# Mutating a nanobody against a DUF4160 protein

The target is a DUF4160 domain-containing protein from Bacteriovoracaceae, and the sequence used here may be just one domain of it.

Target sequence: MPKLYEYKGLVIFFYSNEHEPIHVHAQYGDTEGKIEIVLLMGQIVGLKYERVTGRKSLNRSKRLQFEKLVKVLADEIVQSWINYFVLHKKIITKKIDLKL

The binder is a 126-residue nanobody, numbered sequentially along its chain rather than by an antibody scheme.

Starting nanobody: QVQLQESGGGLVQAGGSLRLSCAASGNIRSFNLMGWYRQAPGKERELVASIVRNGLTDYADSVKGRFTISRDNAKNTVYLQMNSLKPEDTAVYYCAAEQFRLSPSTNRYTLVGEYWGQGTQVTVSS

Co-folded model of the target and the binder:
Amino acid sequence: MPKLYEYKGLVIFFYSNEHEPIHVHAQYGDTEGKIEIVLLMGQIVGLKYERVTGRKSLNRSKRLQFEKLVKVLADEIVQSWINYFVLHKKIITKKIDLKL
Amino acid sequence: QVQLQESGGGLVQAGGSLRLSCAASGNIRSFNLMGWYRQAPGKERELVASIVRNGLTDYADSVKGRFTISRDNAKNTVYLQMNSLKPEDTAVYYCAAEQFRLSPSTNRYTLVGEYWGQGTQVTVSS
Repeated sequence: MPKLYEYKGLVIFFYSNEHEPIHVHAQYGDTEGKIEIVLLMGQIVGLKYERVTGRKSLNRSKRLQFEKLVKVLADEIVQSWINYFVLHKKIITKKIDLKL
Repeated sequence: QVQLQESGGGLVQAGGSLRLSCAASGNIRSFNLMGWYRQAPGKERELVASIVRNGLTDYADSVKGRFTISRDNAKNTVYLQMNSLKPEDTAVYYCAAEQFRLSPSTNRYTLVGEYWGQGTQVTVSS
């Protein structure tokens, strides 16, 4: 599983076997959530938080941190998705050292 | 060096509209995130609306559908259009901006700038 970001136990990642629409996942302990990055004509037009079927949901604090991180870094996440799934490049994990 | 200056506050009747402006002394495209916060007497400061460098916006549930954040890059200004105002919208409104930097040597994002305006009073009478 390519790991994109780490923030105080929150891990932001892709599953290795994914396809469009673009989803990014976050886990914290045994809890998980995902966000669909909605594209229209190559532009990010929205973000949709979703529960992961069969997984415990992120608590409110972790969900808000995840949503802020994806909102701020959405362009980079889309580029990372393209780099990994289309261009077959490795993901280098980045640490988040700012308060989310 | 970066300065944020709010304007457009005032007194308005319930149901009315106001437009707040936040003029920045620097290029607003250099900020990863800009937004509006508000603080009513006796309450904690809360996020009202935010806009990311790429144009994505977000809103507090209490203002969705009534407030719109936007920006004008040529004027280095961020706006908050406030419609259908209610007495509970009464607060001091603050403009804020954040800059992040990725260190290539450590692959760590850090906050390198956090800027606040002085605030502008919005008062909504019933």

The site on the target comprises a helical face from Lys68 to Glu76, a strand around Ile44 to Leu47, and the C-terminal stretch from Ile92 to Leu100. The nanobody's CDR2 meets the helix and the Ile44 strand, while CDR3 reaches the helix and runs alongside the C-terminal stretch.

All structures and outcomes here are model predictions, untested by experiment. Each round mutates the nanobody and compares the result with the reference, the best design so far.

## Round 1: T110V

The predicted affinity of T110V falls far below that of the reference. Thr110, in CDR3, rests against the target's Asp97, whereas valine only grazes Leu98. Swapping a hydroxyl for a methyl may suit that acidic neighbor poorly. Tyr109 gains contact with the target's Lys94, but more distant polar links to its Lys68, Lys71 and Asp75 disappear.

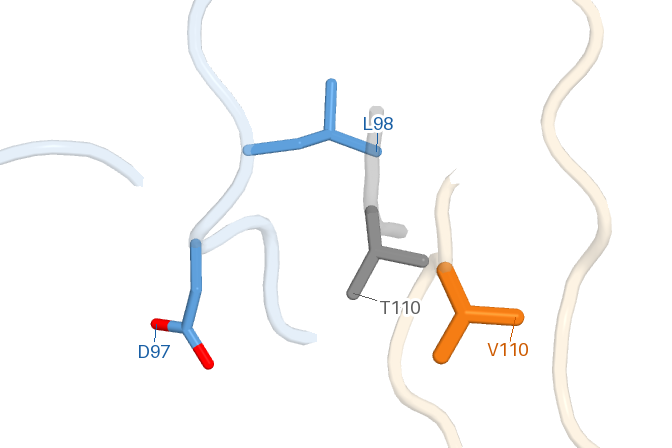
T110V near the target's Asp97 and Leu98, with the old side chain in gray, the new one in orange and target residues in blue. Throughout, dashed lines are the polar contacts of just the one model drawn; the text follows the consensus of the predictions, so the two can differ.

## Round 2: R108P

For R108P, the computed affinity declines sharply. Arg108, in CDR3, lies against the target's Lys95 and forms a salt bridge with Asp97. The proline variant cannot be placed reliably on the target. The flanking nanobody residues, Asn107 and Tyr109, pair with the target backbone, and proline's rigid ring plausibly distorts that arrangement.

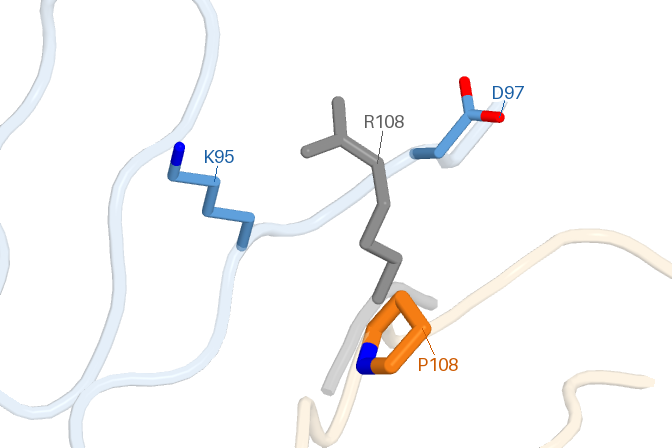
R108P beside the target's Lys95 and Asp97.

## Round 3: L111T

With L111T, binding probably improves, according to the model, and this variant becomes the reference. Leu111, in CDR3, only brushes the target's Leu98, and threonine makes similarly light contact with Asp97, Leu98 and Lys99. A small polar residue may suit this peripheral spot. The contacts do not really explain the gain, since the nanobody also loses Glu98's salt bridge to Lys68 and Thr110's contact with Asp97.

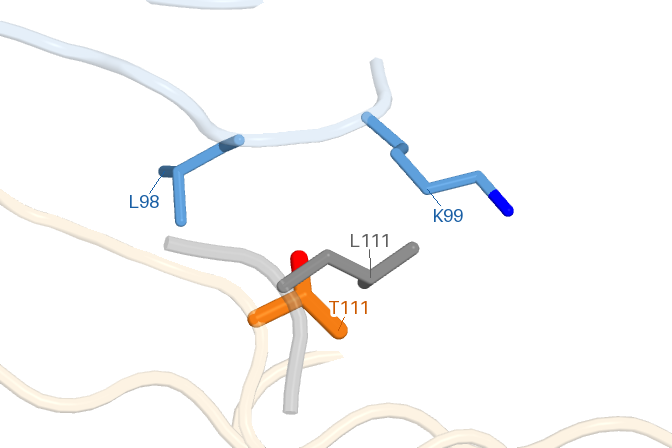
L111T beside the target's Leu98 and Lys99.

## Round 4: L56G

It seems from the prediction that L56G binds less strongly than the reference. Leu56, in CDR2, nestles against the target's Ile44 and Lys71, while glycine keeps no lasting contact. Removing the side chain likely uncovers a hydrophobic patch and also makes the loop more flexible.

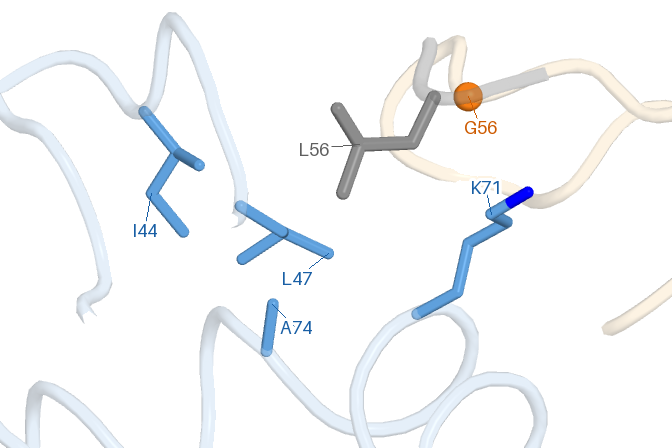
L56G with the target's Ile44, Leu47, Lys71 and Ala74.

## Round 5: Y109N

The call for Y109N is that predicted binding is far down. Tyr109, in CDR3, sits among the target's Leu73, Glu76, Lys94, Ile96 and Leu98, hydrogen-bonds to Glu76, and pairs its backbone with Lys95 and Asp97. Asparagine keeps those hydrogen bonds and adds one to Lys94, but among the hydrophobic residues it no longer reaches Leu73. Polar bonds apparently cannot make up for the ring's packing.

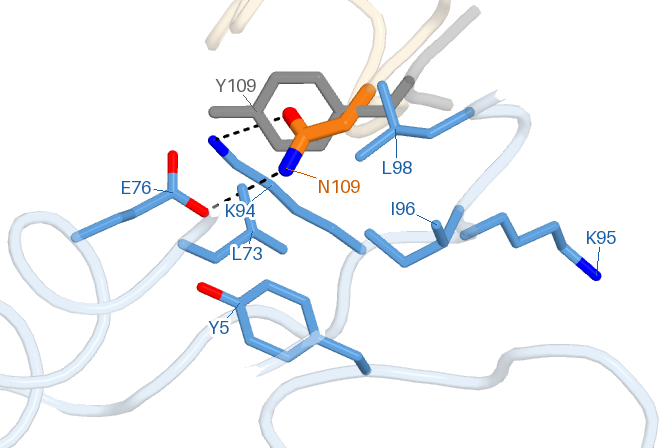
Y109N among the target's Leu73, Glu76, Lys94, Ile96 and Leu98.

## Round 6: D58Y

Predicted affinity for D58Y shows a large decline from the reference. Asp58, in CDR2, lies against the target's Lys71 and forms a salt bridge with it. Tyrosine is neutral and scarcely meets the lysine, suggesting that the opposite charge is what makes this position useful.

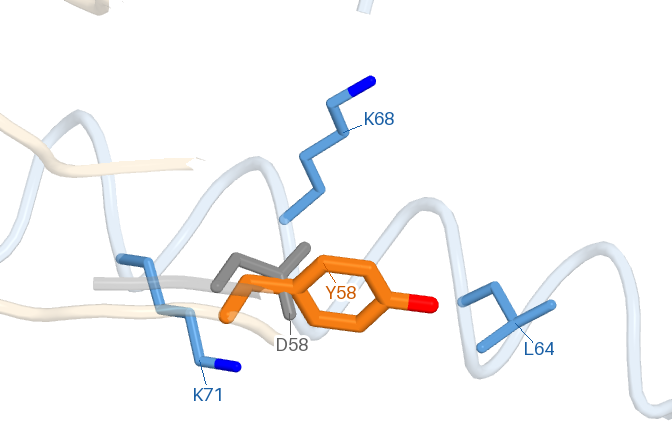
D58Y near the target's Leu64, Lys68 and Lys71.

## Round 7: N54H

For N54H, the modelled affinity holds steady, so the reference keeps Asn54. This CDR2 asparagine contacts the target's Asp75. Histidine retains that contact, extends to Ile44 and Ala74, and hydrogen-bonds to the backbone of Lys71. A longer list of contacts need not mean better predicted binding.

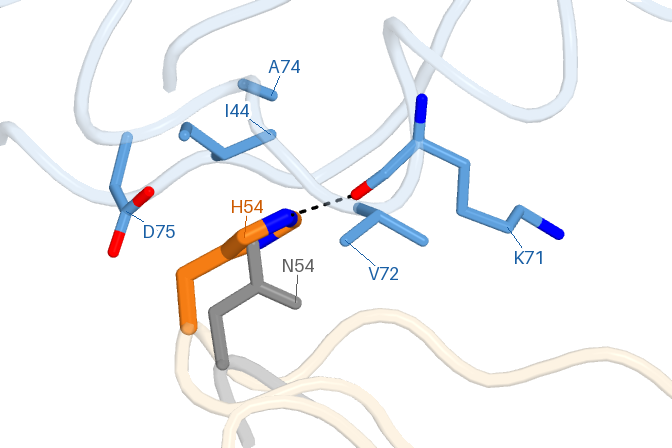
N54H with the target's Ile44, Lys71, Ala74 and Asp75.

## Round 8: R108V

With R108V, predicted binding persists essentially unchanged, and the mutation is not kept. Arg108 bridges to the target's Asp97 but also brings positive charge close to Lys95. Valine gives up both attraction and repulsion while still touching Lys95, and the nanobody's Thr110 regains contact with Asp97. These changes may roughly cancel.

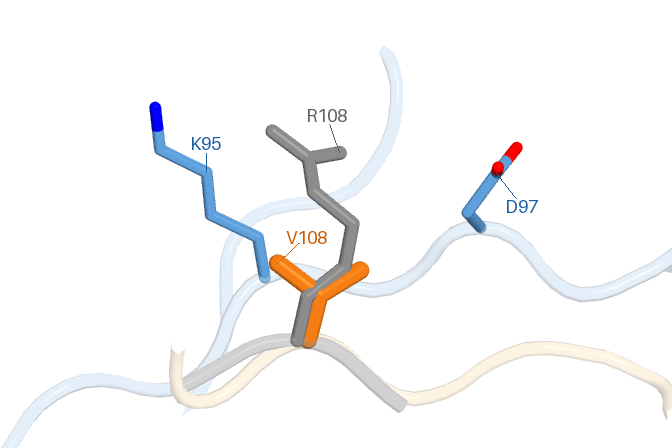
R108V beside the target's Lys95 and Asp97.

## Round 9: R108T

R108T appears in the model to bind more strongly than the reference, and it is carried forward. Like valine, threonine keeps the contact with the target's Lys95, sheds arginine's charge and sees Thr110 return to Asp97. In addition, the nanobody's Asn107 hydrogen-bonds to the backbone of Thr93 and its Glu98 recovers the salt bridge to Lys68, although Val52 leaves the target's Val72.

Threonine and valine have similar branched shapes, both suited to an extended backbone. The hydroxyl may therefore make the difference in these polar surroundings.

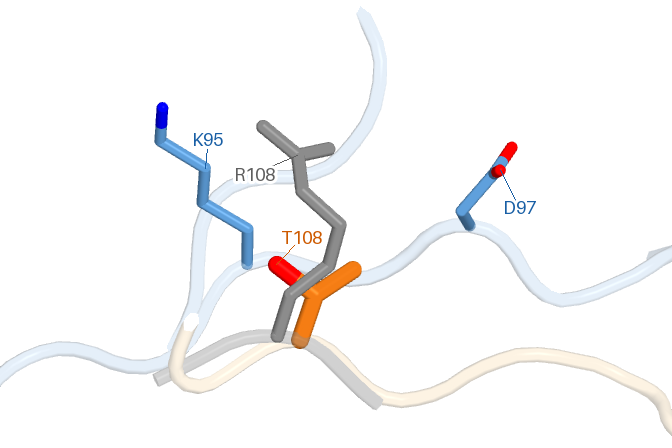
R108T beside the target's Lys95 and Asp97.

## Round 10: Y109R

The prediction for Y109R is that binding is sharply down. Tyrosine bonds to the target's Glu76 and fits against Leu73, Ile96 and Leu98, whereas the arginine variant has no dependable binding arrangement. Arginine could in principle pair with Glu76, but burying its charge among hydrophobic residues is probably too costly.

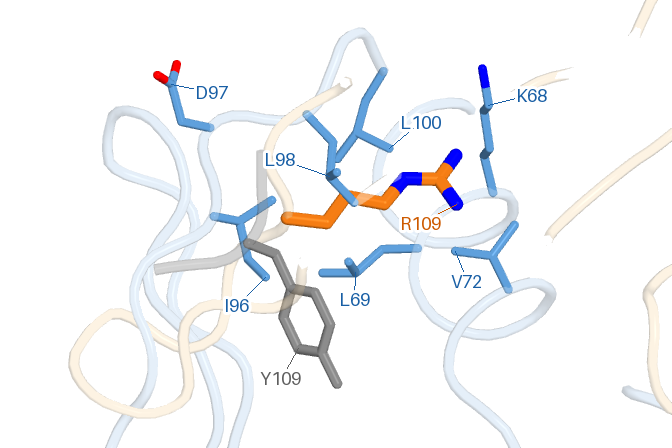
Y109R overlaid on the earlier design's pose, with the target's Val72, Ile96, Asp97 and Leu98.

## Round 11: T108Y

The computed affinity of T108Y drops far below that of the reference. Tyrosine touches the target's Lys95 just as threonine does, so its bulk adds no new partner. The nanobody's Asn107 loses its bond to the Thr93 backbone, and Val52 replaces Leu33 against the target's Val72. The large ring may be nudging the loop out of place.

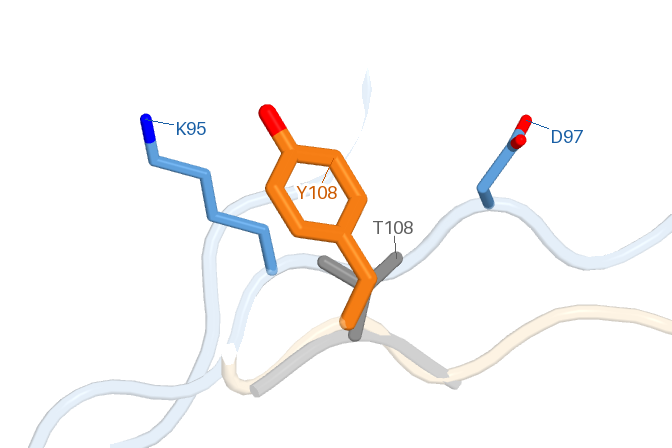
T108Y beside the target's Lys95 and Asp97.

## Round 12: Y109D

For Y109D, predicted affinity declines steeply. Tyrosine's packing and hydrogen bonds give way to a complex that cannot be modelled with confidence. Aspartate is too short to fill the ring's space and would put negative charge near the target's Glu76, and either could contribute.

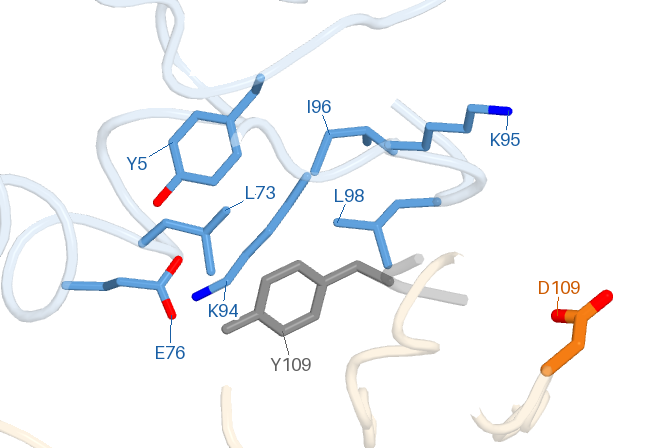
Y109D overlaid on the earlier design's pose, with the target's Leu73, Glu76, Ile96 and Leu98.

## Round 13: S50N

With S50N, modelled binding probably deteriorates. Ser50, in CDR2, hydrogen-bonds to the target's Lys71, but the longer asparagine finds no stable partner. Lys71 instead meets the nanobody's Leu56 and the backbone of Thr57, while the Leu33 contact with Val72 and the Glu98 salt bridge to Lys68 are lost. Serine's small size may let the lysine sit where it fits best.

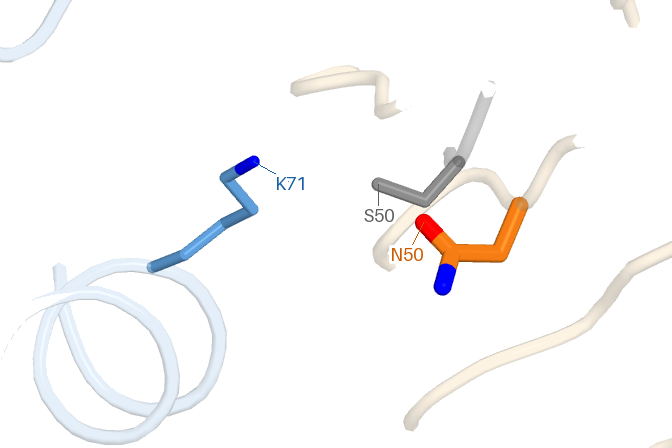
S50N beside the target's Lys71.

## Round 14: T108D

It seems from the model that T108D binds much less strongly than the reference. Aspartate still touches the target's Lys95, with no salt bridge evident, and the nanobody's Val52 again replaces Leu33 against Val72. These contacts say little about so large a loss. Repulsion from the target's Asp97 and aspartate's poor fit to strand-like backbones are possible causes.

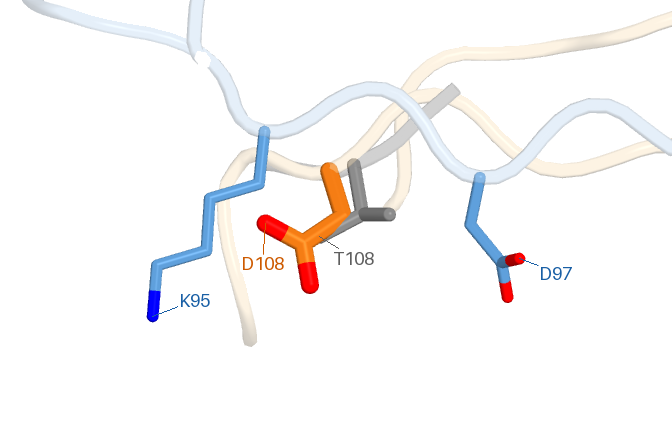
T108D beside the target's Lys95 and Asp97.

## Round 15: F100W

The call for F100W is that predicted binding is up, making this the new reference. Phe100, in CDR3, covers the target's Val72 and Leu98. Tryptophan keeps those partners and also reaches Leu73 and Leu100, likely filling the hydrophobic surface between helix and C-terminus more fully. The nanobody's Val52 gains contact with Val72 and its Thr108 with Asp97, while Thr111 loses a hydrogen bond to the Lys99 backbone.

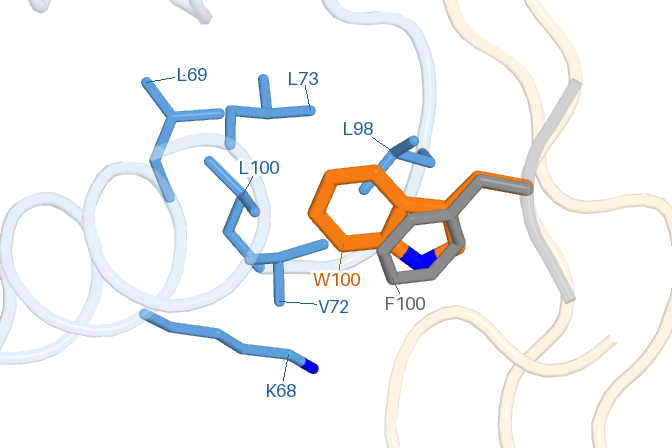
F100W among the target's Val72, Leu73, Leu98 and Leu100.

## Round 16: Y109H

Predicted affinity for Y109H shows a large decline from the reference. Histidine preserves tyrosine's bond to the target's Glu76 and its backbone pairing, and touches Lys94, Ile96 and Leu98, but misses Leu73. The smaller, more polar ring seems a poor filler for this pocket. In CDR2, Ser50 and Asn54 lose their hydrogen bonds to the target helix.

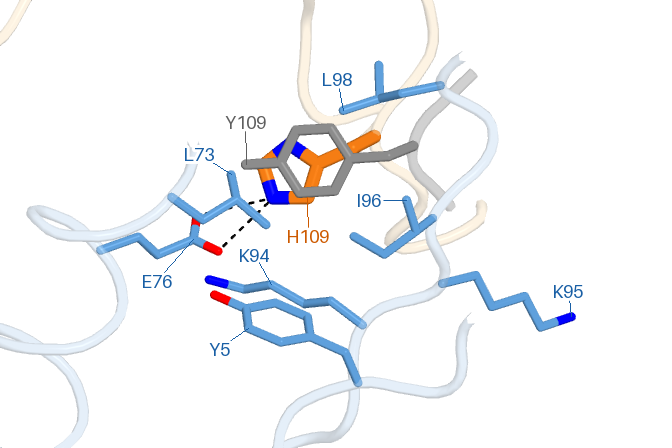
Y109H among the target's Leu73, Glu76, Lys94, Ile96 and Leu98.

## Round 17: Y109L

For Y109L, the computed affinity declines. Leucine keeps the backbone pairing and lies against the target's Ile96 and Leu98, but lacks tyrosine's contact with Leu73 and bond to Glu76. The nanobody's Ser50 and Val52 also part from Lys71. The setback is milder than with the polar replacements, which suggests that hydrophobic character matters here, though that comparison spans different references.

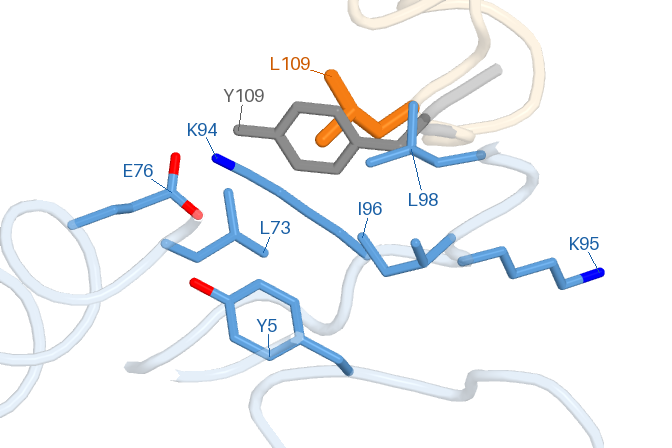
Y109L among the target's Leu73, Glu76, Ile96 and Leu98.

## Round 18: Y109W

With Y109W, predicted binding deteriorates greatly. Tryptophan retains the bond to the target's Glu76 and the backbone pairing, and touches Ile96 and Leu98, yet it too misses Leu73. Ser50 and Asn54 in CDR2 again lose their hydrogen bonds. A large aromatic ring is apparently not enough, and the pocket seems to need tyrosine's shape.

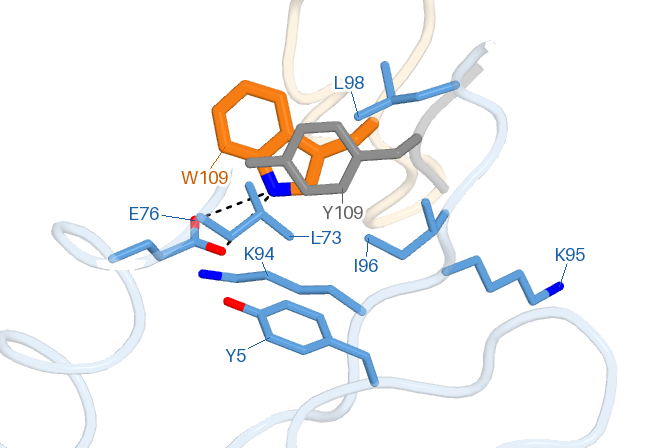
Y109W among the target's Leu73, Glu76, Ile96 and Leu98.

## What this target wants from a binder

The best design overall is F100W+R108T+L111T. It is predicted to bind far better than the starting nanobody, with a confidently modelled interface.

Final nanobody: QVQLQESGGGLVQAGGSLRLSCAASGNIRSFNLMGWYRQAPGKERELVASIVRNGLTDYADSVKGRFTISRDNAKNTVYLQMNSLKPEDTAVYYCAAEQWRLSPSTNTYTTVGEYWGQGTQVTVSS

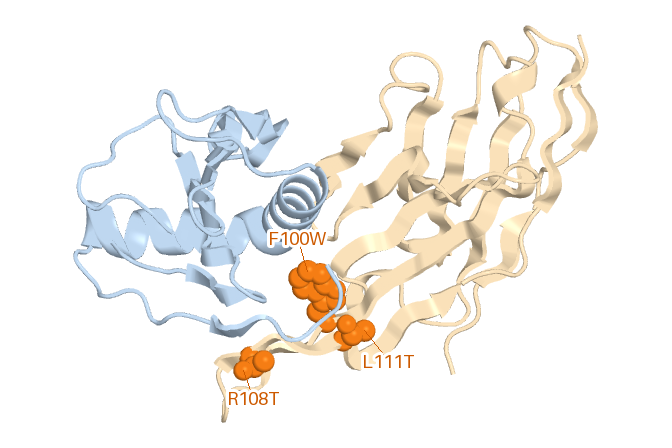
The whole final complex, with the target in pale blue, the nanobody in pale orange and the side chains that differ from the start as orange spheres.

The predictions favor an interface built around aromatic residues in CDR3. Tyr109 packs against the target's Leu73 and Ile96 while bonding to Glu76, and every replacement tried does worse and none is seen to reach Leu73. Position 100 benefits from tryptophan's broad hydrophobic face. Beside these, the backbones of Asn107 and Tyr109 pair with the target's C-terminal stretch, and small, neutral, polar threonine is preferred at 108, 110 and 111.

In CDR2, the predictions favor a small Ser50 and an acidic Asp58 for the target's Lys71, and a hydrophobic Leu56 over Ile44. Position 54 accepts asparagine or histidine.

The changes to avoid, on these predictions, are proline, tyrosine or aspartate at 108, valine at 110, substitutions at 109 (especially charged ones), and stripping away the side chain at 56 or the charge at 58.